Charged side chains and exposed hydrophobic groups sit side by side at this site on a Knr4/Smi1-like domain-containing protein from Pandoraea. A binder has to cover the greasy parts without stranding the nearby acids and an arginine away from water. Ours is a 114-residue nanobody. Every structure and outcome here is computed, and none has been confirmed by experiment.

Target: MANIDWTSYGIAQGESASEDAIAALEQRLGYPLPPAYVDLARFCNGASPEISEFRVADFATCISDFFEISTTPDLFTVLWYLRPQAMNLPSQFVPIARDPIGGMILLNYETIPPTVEFLDQATGKIHFVSSSFESFVTNWHE

Starting nanobody: QVQLQESGGGLVQAGGSLRLSCAASGSNIKNNAMGWYRQAPGKQREFVAISYRRIRREAGSVKGRFTISRDNAKNTVYLQMNSLEPEDTAVYYCNVELKRINYWGQGTQVTVSA

Modelled complex:
Amino acid sequence: MANIDWTSYGIAQGESASEDAIAALEQRLGYPLPPAYVDLARFCNGASPEISEFRVADFATCISDFFEISTTPDLFTVLWYLRPQAMNLPSQFVPIARDPIGGMILLNYETIPPTVEFLDQATGKIHFVSSSFESFVTNWHE
Amino acid sequence: QVQLQESGGGLVQAGGSLRLSCAASGSNIKNNAMGWYRQAPGKQREFVAISYRRIRREAGSVKGRFTISRDNAKNTVYLQMNSLEPEDTAVYYCNVELKRINYWGQGTQVTVSA
């Protein structure tokens, strides 16, 4: 795994997600989380990158913030958005972040490792973005 | 707390243009997402346009006709609406998100006659 310099994306070190919270989420999902995603959560739980623009089909968007990895399903945690009443997504999808208008960045566990996909809130469509979380991050620009 | 004031709505014939303004007061919003939503009678509020950092995005139904812009010195966001159609008739709301709280303006009516 390449060593990602999170500060180069304008992410300052913050509160680390606890190892118990990471383990509990993986157990809840039945899948391992991508190593780069776990590394980000350890560096800054709930990070808000300054540089995170990416392409989605015919438009660009960015990350407003990542959801926190926590043992409690509070608003803006991964567990909150896994609840059927919050998102009602097929079980292979794991919401991990949002864009500025409420679109969702998803891990899609139809494959392992999961692909990164984007739920466009405006249309309800899900778009492929990247083959892995690490590739997703390394393609962030501007 | 932030307060949002929309202006620029009105009645216009199809094919016409309007420019909406949303002035923010009570907080500097230059580093925050600001956008436009609209709600027609009997419909849910829908996304129209967003401005955040270098991202400017308009909804597919208005792309090419509407343009969002921002003047940070005036703490104001704009929506230039060209080639208006009767289907654009709605109340247009300005929105900003600060510290994960969404603030809304009172709305401004846009009516497009055939």

Numbering runs sequentially along each chain, without an antibody scheme. At the start, the nanobody's CDR2 loop supplies most of the contacts, CDR3 pairs charges with target D65 and R98, and framework residue F47 rests on target I101. Each design is built on and compared with the reference, the best design so far.

## Design 1: E97Q+R100N

Relative to the reference, E97Q+R100N is predicted to make the nanobody a far poorer binder. Binder E97 forms a salt bridge with target R98, while binder R100 pairs with target D65 and leans on F76. Neutral amides cannot make either bridge, which may explain why the variant has no reliable placement.

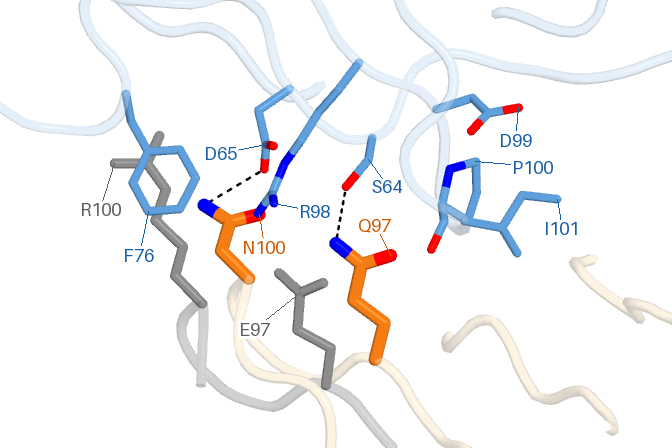
E97Q+R100N near target D65, F76 and R98, with old side chains in gray, new ones in orange and target residues in blue. These views use one predicted model apiece and draw its polar contacts as dashes; the text follows the consensus of the predictions, so the two can differ.

## Design 2: R53Y+R57K+E97D+R100Q

R53Y+R57K+E97D+R100Q is expected to impair binding severely. Besides altering both CDR3 salt bridges, it replaces binder R53, which hydrogen bonds to the backbone of target P49, and binder R57, which contacts target F59 and D120. No dependable complex emerges, and the blame cannot be divided.

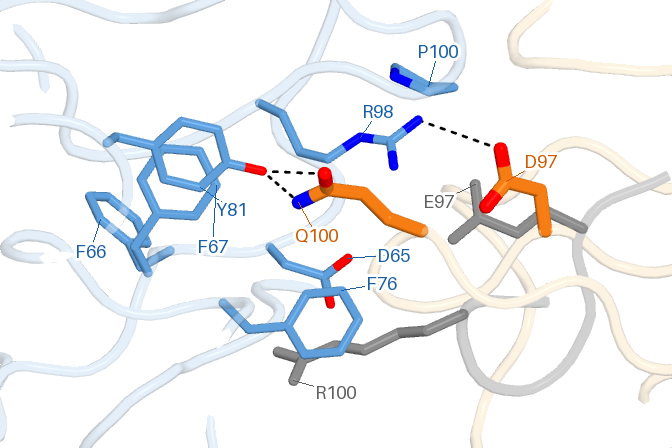
E97D+R100Q beside target D65, F76 and R98.

## Design 3: I50P

Versus the reference, the I50P variant is modelled as much the weaker binder. Binder I50 sits against target I101, but with proline the binding position becomes uncertain. Proline restricts the backbone and lacks an amide hydrogen, so it may distort the base of CDR2.

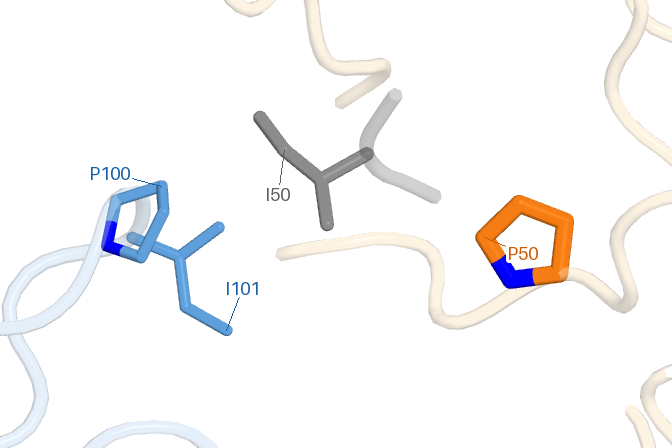
I50P, laid onto the reference pose, near target P100 and I101.

## Design 4: N28V+E97D

The N28V+E97D variant is expected to bind less tightly than the reference. Binder position 28 has no consistent target contact before or after, and the shorter D97 keeps the salt bridge to target R98. The contacts do not explain the drop.

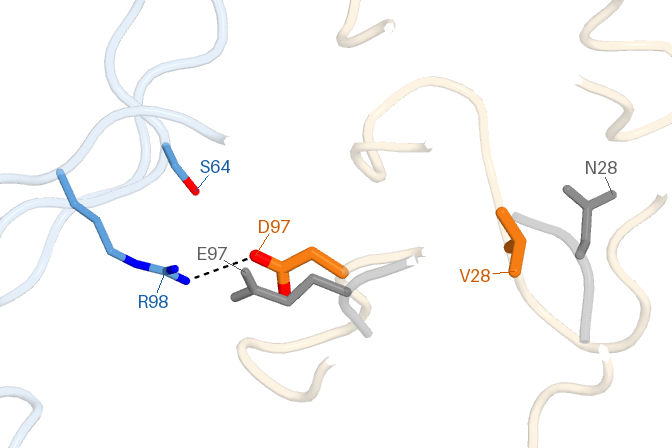
N28V+E97D, shown with target S64 and R98.

## Design 5: Y52F+R57T+E97T+R100E

Y52F+R57T+E97T+R100E makes the nanobody a far looser binder in the prediction, with no settled position on the target. The side chains that bridge to target D120, R98 and D65 are all replaced. In the old orientation, binder E100 would also face target D65, so repulsion may contribute.

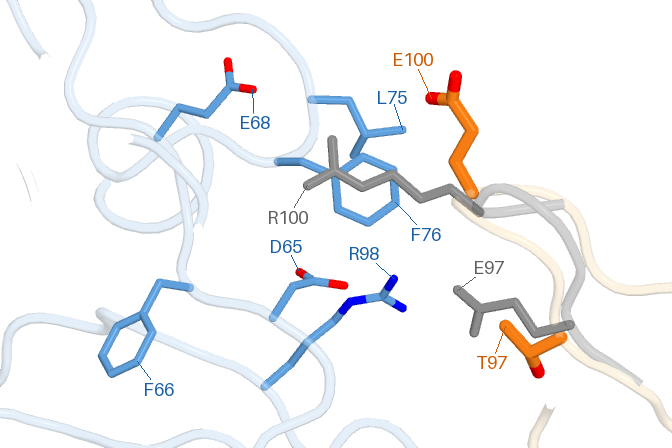
E97T+R100E, laid onto the reference pose, near target D65, F76 and R98.

## Design 6: Y52E+R53E+R100S

Y52E+R53E+R100S is predicted to weaken binding greatly. In the reference, binder Y52 covers target C62 and P100, binder R53 lies along target E50, and binder R100 pairs with target D65. The new contacts are unresolved, but adding acids and removing arginines plausibly suits this acidic surface poorly.

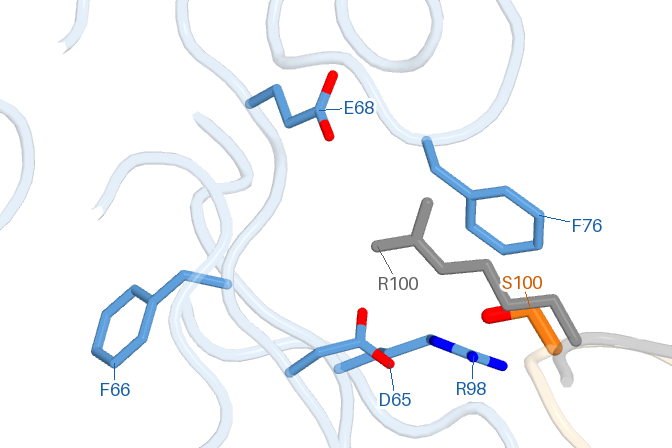
R100S, laid onto the reference pose, near target D65, F76 and R98.

## Design 7: R53W+R54L+E97D+R100Y

Relative to the reference, R53W+R54L+E97D+R100Y gives a far poorer predicted binder. Arginines next to target E50, E142 and D65 give way to bulky neutral groups. Lost charge attraction is a reasonable guess, though there is no trustworthy structure to check it against.

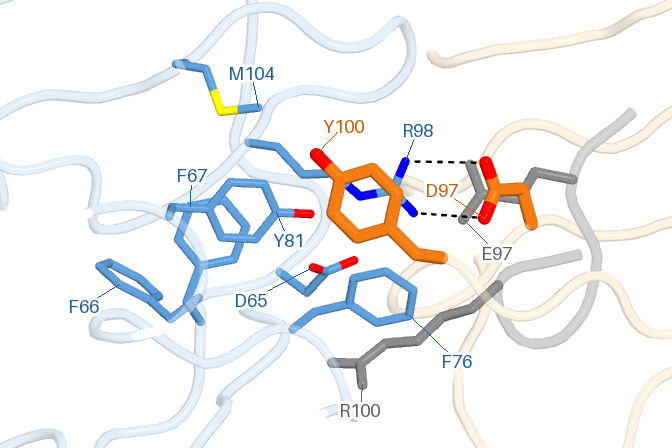
E97D+R100Y among target D65, F67, F76 and R98.

## Design 8: I50M+I55G+R57Q

I50M+I55G+R57Q sharply impairs modelled binding and leaves the nanobody's orientation in doubt. Binder I55 normally covers target E53, A60, T61 and C62, and glycine has no side chain to do so. That loss may matter, but so may the changes opposite target I101, F59 and D120.

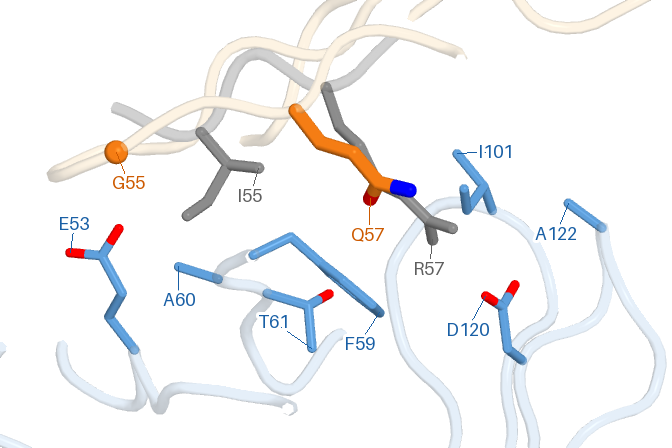
I55G+R57Q near target E53, F59, A60, T61 and D120.

## Design 9: I55F

Versus the reference, the I55F variant is predicted to be much the stronger binder. Phenylalanine touches the same target residues as isoleucine: E53, A60, T61 and C62. Nearby, binder Y52 gains hydrogen bonds to target S48 and the S64 backbone, and binder R57 gains one to the backbone of target A60.

The broad, flat ring probably fits these strands better and lets CDR2 settle. With only one mutation, the credit is clear, and this design becomes the reference.

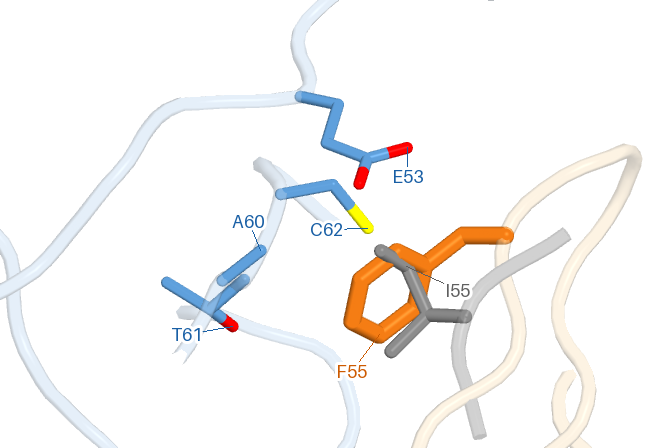
I55F against target E53, A60, T61 and C62.

## Design 10: R57N+E58V+R100F

The R57N+E58V+R100F variant is expected to hold the target less tightly than the reference. Binder F100 trades the salt bridge for packing against target D65, L75, F76 and R98, while position 58 makes no lasting contact. Binder N57 only grazes target A60, giving up arginine's backbone hydrogen bond and its contact with target F59. That shorter reach may be the main cost, although binder Y52 also loses its bond to target S48.

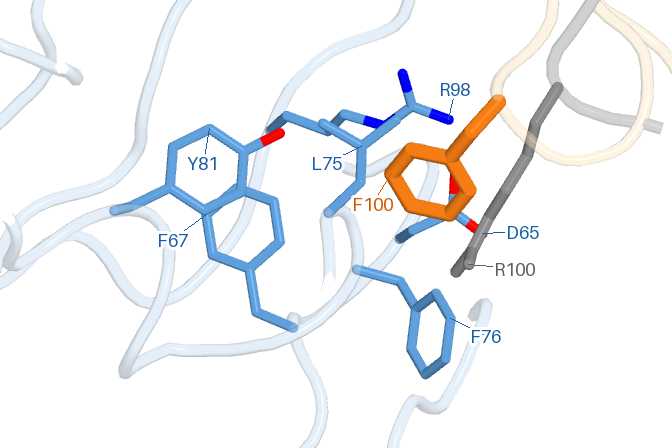
R100F among target D65, L75, F76 and R98.

## Design 11: K30R+E97D+R100Y

K30R+E97D+R100Y makes the nanobody a tighter binder than the reference in the prediction. Binder Y100 gives up the salt bridge but spreads across target D65, F67, L75, F76 and R98. A ring plausibly suits this partly aromatic patch, and it removes a positive charge from beside target R98.

Binder D97 keeps its bridge, R30 has no steady partner, and Y52 loses its bond to target S48. All three mutations carry forward and share the credit.

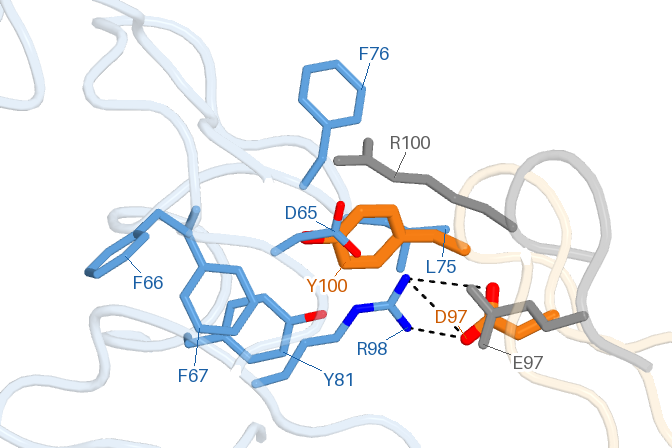
E97D+R100Y with target D65, F67, L75, F76 and R98.

## Design 12: N28I+N31S

N28I+N31S is predicted to strengthen binding. Neither CDR1 position touches the target consistently, before or after, so the effect is probably indirect, perhaps through loop shape. Binder R30 now forms a salt bridge with target E50, and binder Y52 and R53 both hydrogen bond to target S48, although R53 releases the backbone of target P49. This is the new reference.

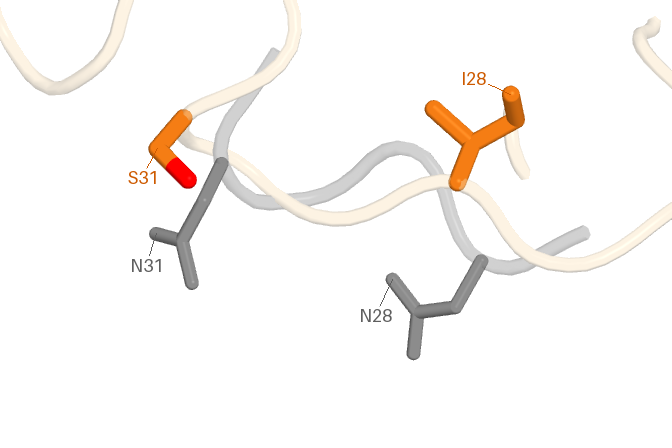
N28I+N31S, with no target residue close enough to be drawn.

## Design 13: A33T+Y52D+F55W

Relative to the reference, A33T+Y52D+F55W yields a far poorer computed binder. Binder D52 hydrogen bonds to target S64 but lacks tyrosine's contacts with S48 and C62. Binder W55 leaves target A60 and, like binder T33, presses on target P100. Binder R30 and R53 both lose their salt bridges to target E50, suggesting a shift that the added packing cannot repay.

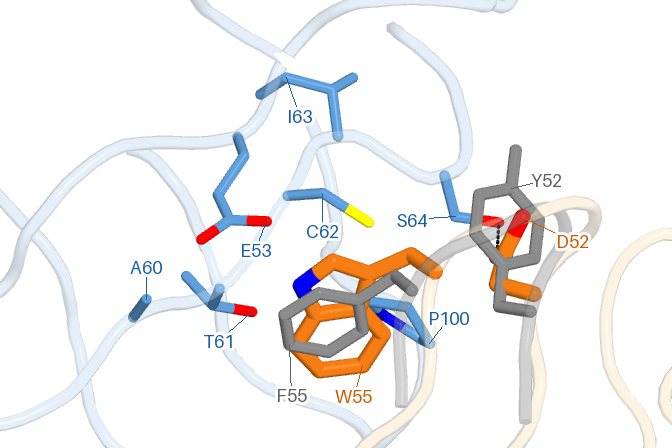
Y52D+F55W near target E53, A60, C62, S64 and P100.

## Design 14: I29S+L98V+K99N+Y100F

I29S+L98V+K99N+Y100F is expected to improve binding. Binder F100 keeps all of tyrosine's packing partners, so the hydroxyl appears dispensable. Binder N99 adds a contact with target F76, while S29 and V98 make no stable ones. Binder R53 regains the backbone of target P49 and loses its packing on E50. No single mutation can claim the gain, and all four join the reference.

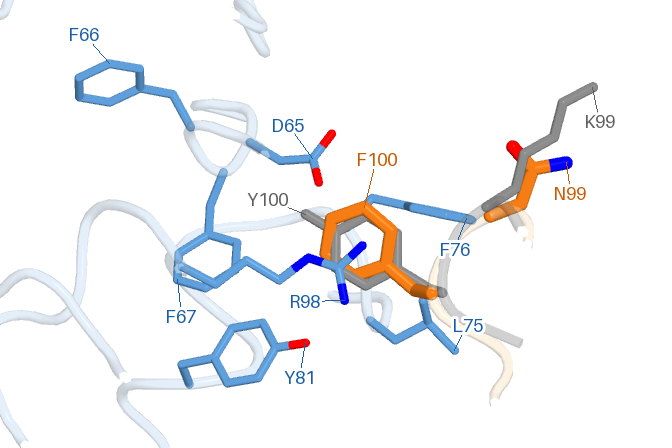
K99N+Y100F beside target D65, F67, L75, F76 and R98.

## Design 15: I50Y+R54Q+R57W

Versus the reference, the I50Y+R54Q+R57W variant is modelled as a far weaker binder. Binder Q54 swaps a salt bridge with target E142 for a hydrogen bond to the backbone of target E50, and binder Y50 extends onto target P100. Binder W57 gives up target F59 and the A60 hydrogen bond to lie on E53, A60 and T61. It may be crowding binder F55, which loses contact with those last two residues.

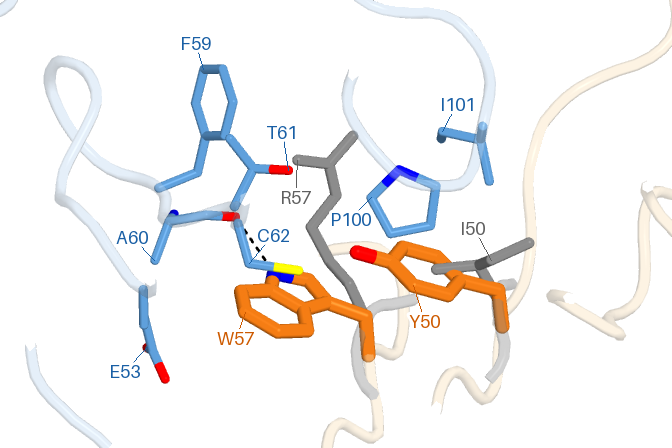
I50Y+R57W near target F59, A60, T61, P100 and I101.

## Design 16: R57D+D97E

The R57D+D97E variant is predicted to bind less tightly than the reference. Binder D57 scarcely reaches target A60, echoing asparagine at this position. Binder E97 still pairs with target R98 but brings its charge close to target D65, and binder A33 slips off target P100. Either mutation could be responsible.

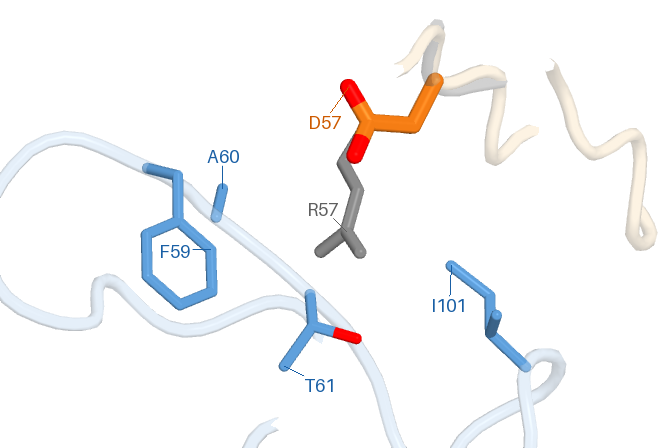
R57D near target F59, A60 and T61.

## Design 17: R30K+Y52Q+D97K

R30K+Y52Q+D97K is expected to make the nanobody a far looser binder than the reference. Binder K30 preserves its salt bridge with target E50, though binder R53 loses its own. Binder Q52, like aspartate earlier, misses target S48 and C62. Binder K97 bonds to the backbone of target P100 instead of pairing with target R98. The missing ring and the reversed charge are both plausible causes.

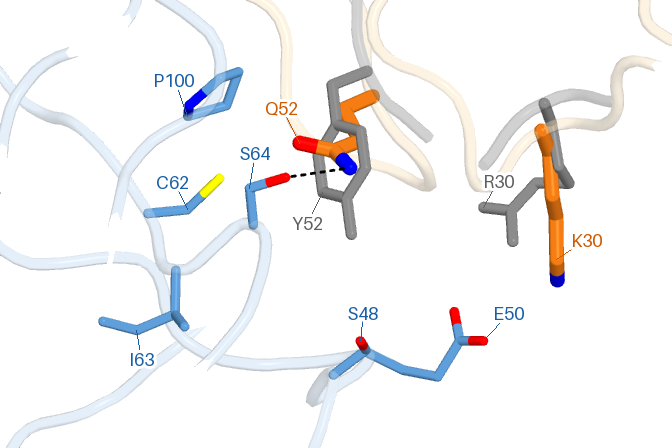
R30K+Y52Q with target S48, E50, C62, S64 and P100.

## What this target wants

The best design is design 14, predicted to bind far better than the start and modelled with a confident interface. It carries N28I+I29S+K30R+N31S+I55F+E97D+L98V+K99N+R100F.

Final nanobody: QVQLQESGGGLVQAGGSLRLSCAASGSISRSNAMGWYRQAPGKQREFVAISYRRFRREAGSVKGRFTISRDNAKNTVYLQMNSLEPEDTAVYYCNVDVNFINYWGQGTQVTVSA

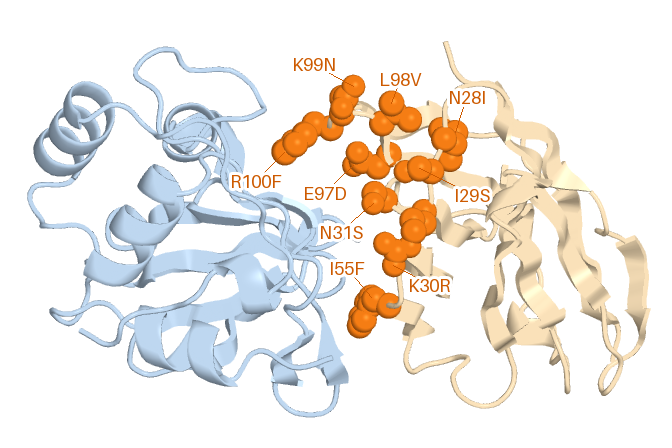
The final complex, with the target in pale blue, the binder in pale orange and side chains that differ from the start as orange spheres.

The predictions favor aromatic packing bordered by matched charges. The clearest preference is phenylalanine at binder position 55, over target E53, A60, T61 and C62. Combined mutations also point to tyrosine at binder 52, which both packs and hydrogen bonds, and phenylalanine or tyrosine at binder 100, against target F67, L75 and F76. Binder F47 and I50 provide hydrophobic cover for target I101.

Around these, the favored design places an acid at binder 97 for target R98, positive side chains at binder 30 and 53 for target E50, and another at binder 54 for target E142. Arginine at binder 57 reaches both target F59 and the A60 backbone.

The predictions argue against proline at binder position 50. Less directly, since these mutations come in combinations, they discourage removing the ring at 52, using glycine or tryptophan at 55, neutralizing or reversing the charge at 97, and replacing the CDR2 arginines.